Student: The target is a DUF302 domain-containing protein from unclassified Flavobacteriales.

Target sequence: MYYIEKNVNMPIEKADEKVREALKEVGFGIITEIDMQATLKKKIDKDIKPYKILGACNPNFAYQAIQEEEKIGIMLPCNVPLIDNGDGTTNVAVMNPVTALSIVGNDKIIPFAEEVKVLLEKALNSL

Starting minibinder: SVMEKMSLEQLEDIRPVFIFNYIVNVFLLIKLQDEEEPDEARMEETRQKIREFGKMIKEATRLIAAN

Structure prediction before any mutation:
């Protein structure tokens, strides 16, 4: 499965705050943010429920990965969708870095991808 | 290529990753273009990612169809 996920019993605005805090605790800062709902309305006049994508980066892991695979930056940051379920709960998903980074084909990257997955799971489980 | 060594199951698992990243970078480029002070270096980096994920999607699709 290309993502890992958790439903949280809070609205998307609160989930956004908690997700940012949880990621920070495991060393990930948010470097990108995309409002999918607003963008799809603007670009193609389609309505969806609130949907936001955060780009999370752990600079220490990014630095180490770049030392082993210079072009790894193509695969960064880790994407974190937040989706309003419409019932007062929010789905929080994170791209599975083991699946995502398998395309790199460099065995030295595999342990980094596994470590990142453990940290992201810890963050999700803390919500 | 690395994908040529992947099983059908692995290809089907990773192709959604490429599609999602392609979409994310398209929307990121739109956001960067609309900023009051556009960051040209970041926009070019984002365009490169769109191109690379586009190539990865085509290759994965071709290999899945070949099985």
């Amino acid at each position: 499965m290309y993502y890992i996920e958790k439903n949280v019993n809070m609205p998307i605005e609160k989930a956004d705050e908690k997700v940012r805090e949880a990621l920070k605790e495991v060393g990930f800062g948010i470097i990108t943010e995309i409002d999918m709902q607003a963008t799809l309305k603007k670009k193609i006049d389609k309505d969806i429920k609130p949907y936001k994508i955060l780009g999370a980066c752990n600079p220490n892991f990014a630095y180490q990965a770049i030392q082993e695979e210079e072009k790894i930056g193509i695969m960064l940051p880790c994407n974190v969708p937040l989706i309003d379920n419409g019932d007062g709960t929010t789905n929080v998903a994170v791209m599975n870095p083991v699946t995502a980074l398998s395309i790199v084909g460099n065995d030295k990257i595999i342990p980094f991808a596994e470590e990142v997955k453990v940290l992201l799971e810890k963050a999700l489980n803390s919500l | 290529s690395v994908m040529e060594k992947m099983s059908l199951e692995q290809l089907e698992d990773i192709r959604p990753v490429f599609i999602f990243n392609y979409i994310v970078n398209v929307f990121l480029l739109i956001k960067l273009q609309d900023e009051e002070e556009p960051d040209e270096a970041r926009m070019e980096e984002t365009r490169q990612k769109i191109r690379e994920f586009g190539k990865m999607i085509k290759e994965a699709t071709r290999l899945i169809a070949a099985n």

Tutor: All the structures and binding outcomes here are computed predictions, not measurements.

Student: Does V24T with R42E make the starting design a weaker binder?

Tutor: Yes, it is predicted to be weaker. Val24, in the binder's first helix, rests against target Ile53 and Asn79. Threonine keeps only Ile53, and its hydroxyl may suit that spot poorly. In the second helix, Arg42 grazes target Ile31 and Thr32, while glutamate finds no steady partner. Either substitution could be responsible, and the starting design remains the current lead.

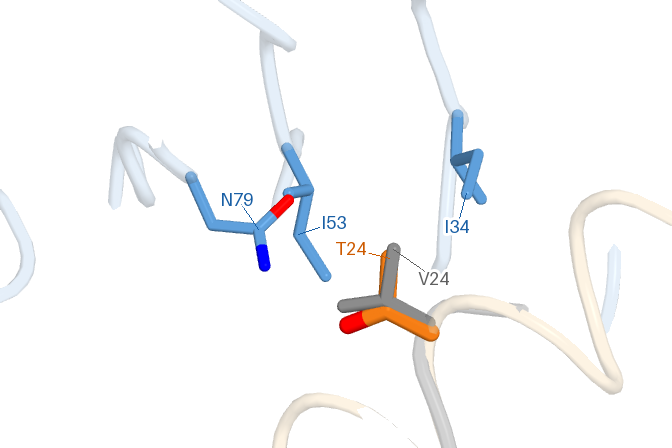
V24T beside target Ile34, Ile53 and Asn79, with the old side chain gray, the new one orange and target residues blue. Throughout, dashed lines are the polar contacts of just the one model drawn; the discussion ignores those that don't recur across predictions.

Student: Is the F18Y, F20H mutant affinity-enhancing, affinity-reducing or neutral?

Tutor: Strongly affinity-reducing, by prediction. In the first helix, Phe18 contacts target Ile103, and Phe20 nestles among target Ile53, Asn79, Pro81 and Met95. The mutant cannot be placed reliably. Both substitutions bring polar groups to largely nonpolar surfaces, which may be costly, but their effects cannot be separated.

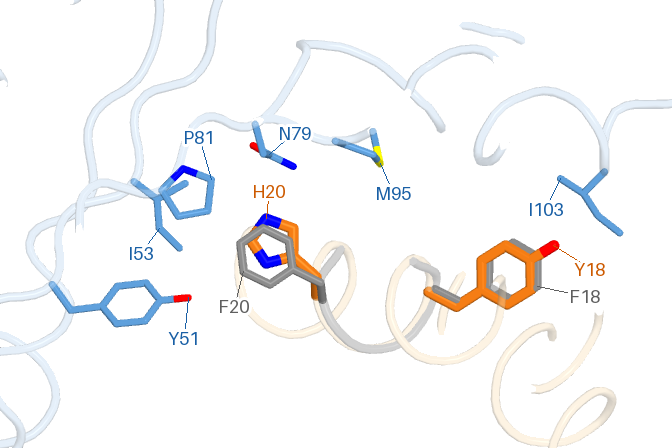
F18Y and F20H with target Ile53, Asn79, Pro81, Met95 and Ile103.

Student: How does V24A with F27Y change affinity?

Tutor: It probably lowers it sharply, and no convincing complex is predicted. Phe27, further along the first helix, lies against target Ile34, Met36, Thr39 and Leu40. Tyrosine might bury an unpaired hydroxyl there, while alanine at 24 might leave a gap beside target Ile53.

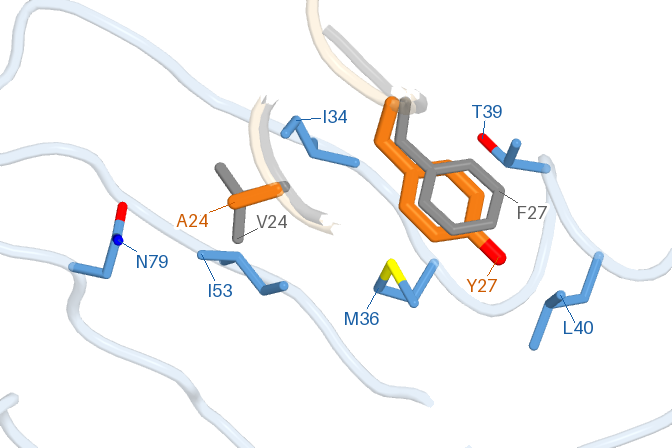
V24A and F27Y laid onto the earlier design's pose, near target Ile34, Met36, Leu40 and Ile53.

Student: Explain what I14T with I30V does to binding.

Tutor: The pair impairs predicted binding. Both sit in the first helix. Ile14 leans on target Ile103, whereas threonine only brushes target Ser102. Valine at 30 preserves the contact with target Lys43. That makes the lost hydrophobic contact at 14 the likelier cause, though it is not isolated.

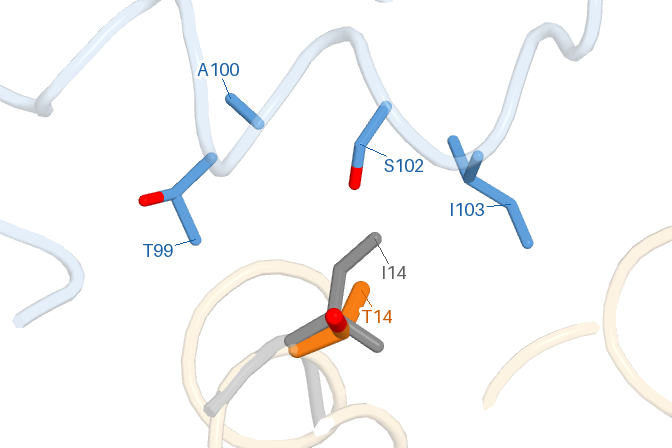
I14T near target Thr99, Ala100, Ser102 and Ile103.

Student: True or false: compared with the current lead, V2S changes binding very little.

Tutor: False; modelled binding deteriorates greatly. Val2, in the binder's opening loop, sits against target Ile103 and Gly105. With serine, the binder has no dependable placement, suggesting that a small polar group cannot replace valine's nonpolar packing.

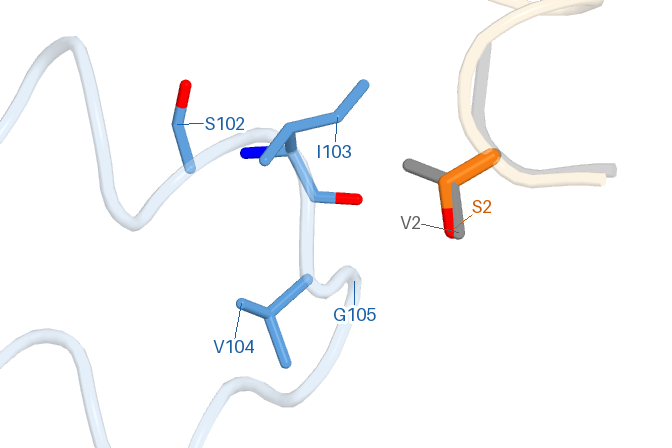
V2S beside target Ile103 and Gly105.

Student: Does the E52A, K58G mutant bind more tightly than the current lead?

Tutor: No, about as tightly in the prediction, so neither substitution is kept. Both are in the second helix. Alanine at 52 touches target Ile74 as glutamate does, so the charge seems dispensable. Position 58 has no stable contact with the target as either lysine or glycine.

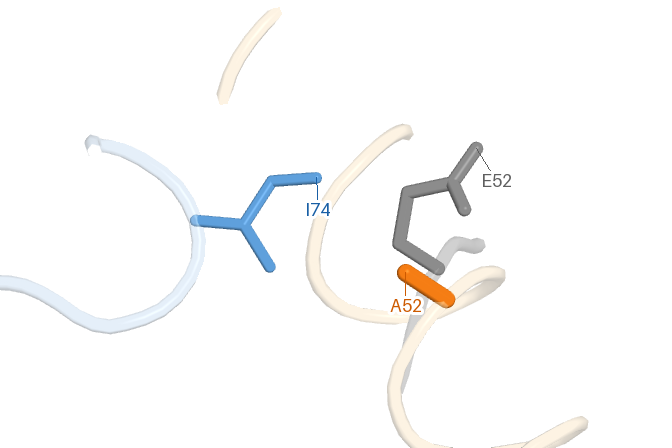
E52A next to target Ile74.

Student: Does V2D weaken the binder?

Tutor: Yes, it is expected to be far weaker. Valine's fit against target Ile103 and Gly105 gives way to an uncertain binding arrangement. A carboxylate is costly to strip of water, and as with serine, the loop may be missing a hydrophobic contact.

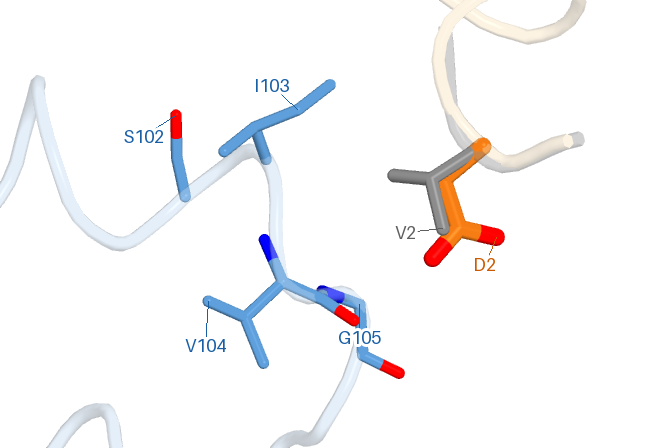
V2D beside target Ile103 and Gly105.

Student: Would you class V17Y as affinity-enhancing, affinity-reducing or neutral?

Tutor: Affinity-enhancing in the model, and this mutant becomes the current lead. Val17, in the first helix, meets target Tyr2, Met95 and Ala100. Tyrosine retains them all and also reaches target Met75, so its ring plausibly fills space that valine leaves empty.

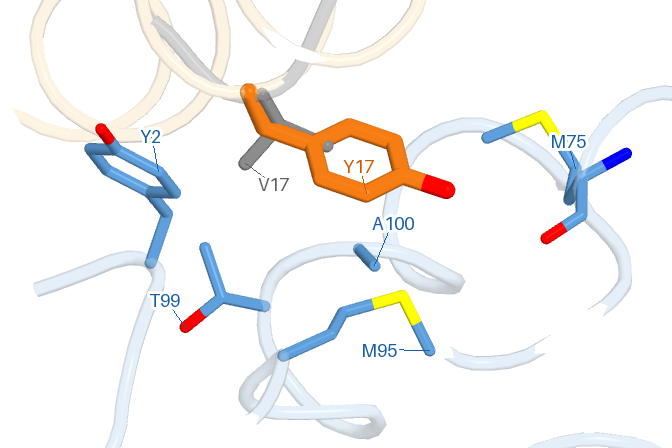
V17Y among target Tyr2, Met75, Met95 and Ala100.

Student: How is affinity affected by M3F with M56A?

Tutor: It is predicted to fall steeply. Met3, in the opening loop, contacts target Ile103, while Met56, in the second helix, skims target Ile74 and Met75. The mutant has no trustworthy pose. A rigid ring may fit worse than flexible methionine, or alanine may remove useful bulk.

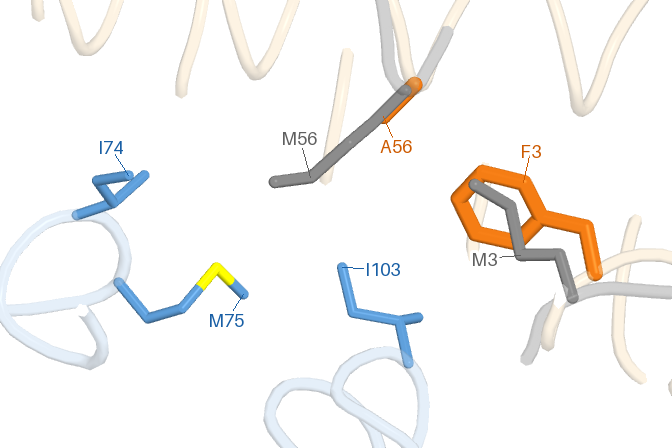
M3F and M56A with target Ile74, Met75 and Ile103.

Student: What does I14L do to binding?

Tutor: It leaves predicted binding about the same and is not adopted. Position 14 trades target Ile103 for Thr99 and Ala100, and binder Met6 loses target Ser102. Unlike threonine, leucine preserves the size and hydrophobicity of isoleucine, which may let it find equivalent packing.

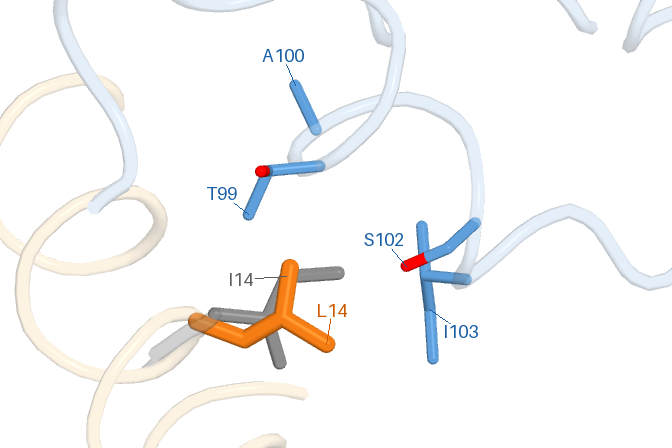
I14L near target Thr99, Ala100, Ser102 and Ile103.

Student: True or false: F20M makes little difference relative to the current lead.

Tutor: False; computed binding worsens. Phe20 presses against target Ile53, Asn79 and Pro81, but methionine only grazes target Tyr2, Asn79 and Pro81. Binder Val24 gains target Ile34, while binder Met6 loses target Ser102. Hydrophobicity alone seems insufficient at 20, where the broad, flat ring probably fits better.

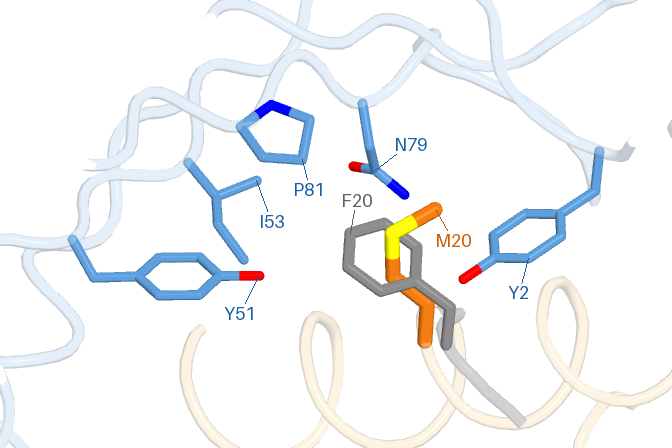
F20M among target Tyr2, Ile53, Asn79 and Pro81.

Student: Does the M3K mutant hold the target more tightly than the current lead?

Tutor: No, much less tightly, according to the prediction. Binder Met3 lies on target Ile103, and with lysine no clear docking emerges. Lysine is similarly long and flexible, so its charge beside that nonpolar residue is a plausible problem.

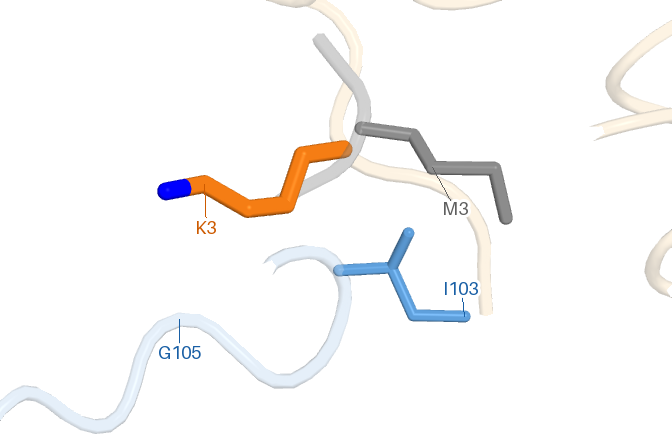
M3K near target Ile103 and Gly105.

Student: Does F53L make it a weaker binder?

Tutor: No, a stronger one by prediction, so F53L joins V17Y in the current lead. Phe53, in the second helix, rests on target Ile74 and Met75, which leucine touches only lightly. Elsewhere, binder Tyr17, Phe18 and Phe20 gain target Thr99, Met75 and Met95, respectively. Binder Val2 and Leu28 lose target Gly105 and Thr32, and binder Asn21 loses its hydrogen bond to target Asn79. The smaller residue may let the first helix settle better, but these mixed changes do not clearly explain the gain.

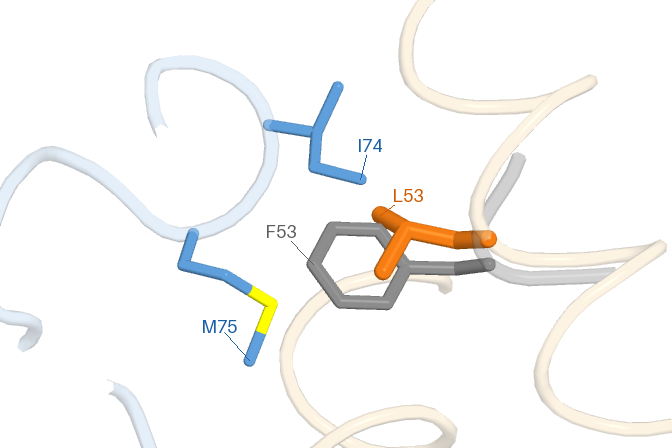
F53L beside target Ile74 and Met75.

Student: Classify V24A alone: affinity-enhancing, affinity-reducing or neutral?

Tutor: Severely affinity-reducing in the model. Binder Val24 contacts target Ile53 and Asn79, and trimming it to alanine leaves no reliable complex. Together with the threonine mutant, this suggests a need for nonpolar bulk. It also means the earlier loss with V24A and F27Y cannot be pinned on the tyrosine.

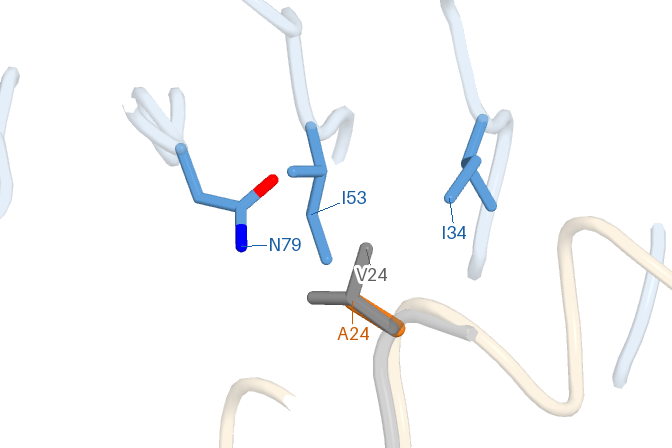
V24A beside target Ile34, Ile53 and Asn79.

Student: How does I14L with F18L change affinity?

Tutor: It probably raises it, the prediction says, and both substitutions enter the current lead. In the first helix, Leu14 keeps target Ile103 but gives up Thr99, while Leu18 keeps target Met75 but gives up Ile103. Binder Tyr17 gains a hydrogen bond to the backbone of target Met75, and binder Met56 now meets target Ile103. That repacking may be the benefit. I14L alone is neutral on an earlier lead, but without F18L alone, the credit belongs to the pair.

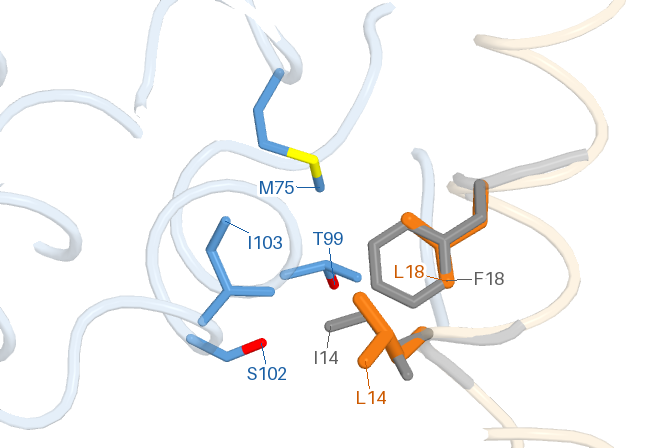
I14L and F18L with target Met75, Thr99, Ser102 and Ile103.

Student: Explain the effect of L14I with Y17V.

Tutor: Together they greatly impair modelled binding. Ile14 holds target Ile103 and adds Ala100, but Val17 loses target Met75 and Thr99, along with the backbone hydrogen bond. Binder Met3 replaces Val2 against target Ile103, binder Met6 leaves target Ser102, and binder Asp13 loses its hydrogen bond to the backbone of target Met1. The contacts cast suspicion on position 17, though this mutant cannot settle it.

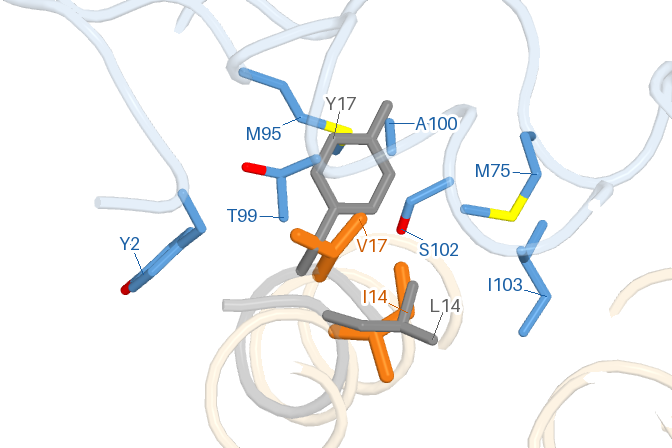
L14I and Y17V with target Tyr2, Met75, Thr99, Ala100 and Ile103.

Student: True or false: Y17G binds much like the current lead.

Tutor: False; predicted binding deteriorates sharply. Binder Tyr17 is surrounded by target Tyr2, Met75, Met95, Thr99 and Ala100, of which glycine only faintly reaches Tyr2. Binder Asp13 and Phe20 also lose target Met1 and Met95, respectively. Removing the ring probably leaves a cavity, and glycine may loosen the helix too.

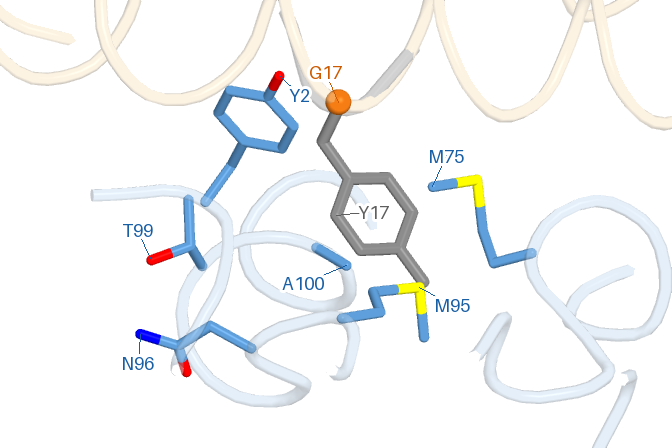
Y17G among target Tyr2, Met75, Met95, Thr99 and Ala100.

Student: Does the V2L, K31F mutant bind more tightly than the current lead?

Tutor: No, it is predicted to bind far less tightly. In the loop, Leu2 retains target Ile103 but not Gly105. Lys31, in the first helix, donates a hydrogen bond to the backbone of target Glu33; phenylalanine's ring cannot, and finds no lasting contact. Binder Asp13 also loses target Met1, and binder Phe20 loses target Ile53. Either substitution, or both, could be the cause.

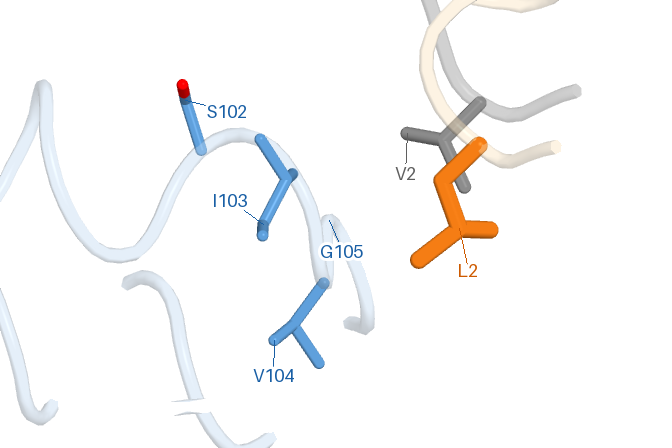
V2L beside target Ile103 and Gly105.

Student: Does Y17V by itself weaken the binder?

Tutor: Yes, computed binding is far weaker. Valine still meets target Tyr2, Met95, Thr99 and Ala100, but loses both the packing and the hydrogen bond at target Met75. Binder Asp13 again parts from target Met1. So Y17V causes a large drop even without L14I, suggesting that tyrosine's reach toward Met75 matters.

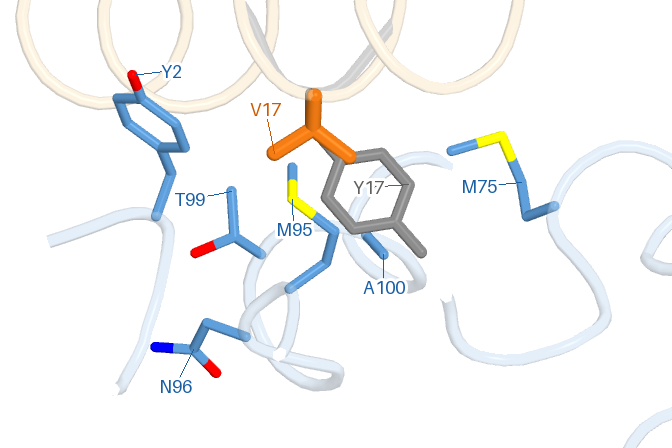
Y17V among target Tyr2, Met75, Met95, Thr99 and Ala100.

Student: Which design is best overall?

Tutor: The one carrying I14L, V17Y, F18L and F53L. It is predicted to bind far better than the starting design, with a confidently modelled interface.

Its sequence: SVMEKMSLEQLEDLRPYLIFNYIVNVFLLIKLQDEEEPDEARMEETRQKIRELGKMIKEATRLIAAN

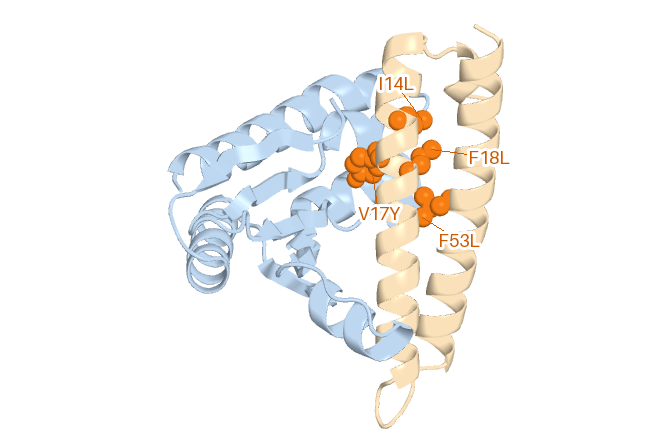
The whole final complex, with the target pale blue, the binder pale orange and side chains that differ from the start as orange spheres.

Student: What does this target want from a binder?

Tutor: The predictions favor a first helix with a closely fitted hydrophobic face. Tyrosine at 17 packs among target Tyr2, Met75 and Met95 and hydrogen bonds to the Met75 backbone. Phenylalanine at 20 and valine at 24 cover the area around target Ile53 and Asn79, and leucines at 14 and 18 are favored as a pair. Outside that helix, valine at 2 suits target Ile103 and Gly105, and leucine is preferred to phenylalanine at 53, beside target Ile74.

The best design also keeps Phe27 against target Ile34, Met36 and Leu40, Lys31 bonded to the backbone of target Glu33, and Asp34 in salt bridges with target Lys42 and Lys43, although no mutant isolates their value.

The predictions argue against polar or charged residues at 2, lysine at 3, small residues at 17, methionine at 20 and alanine at 24. They favor matching each side chain to its space, which means a larger one at 17 and a smaller one at 53.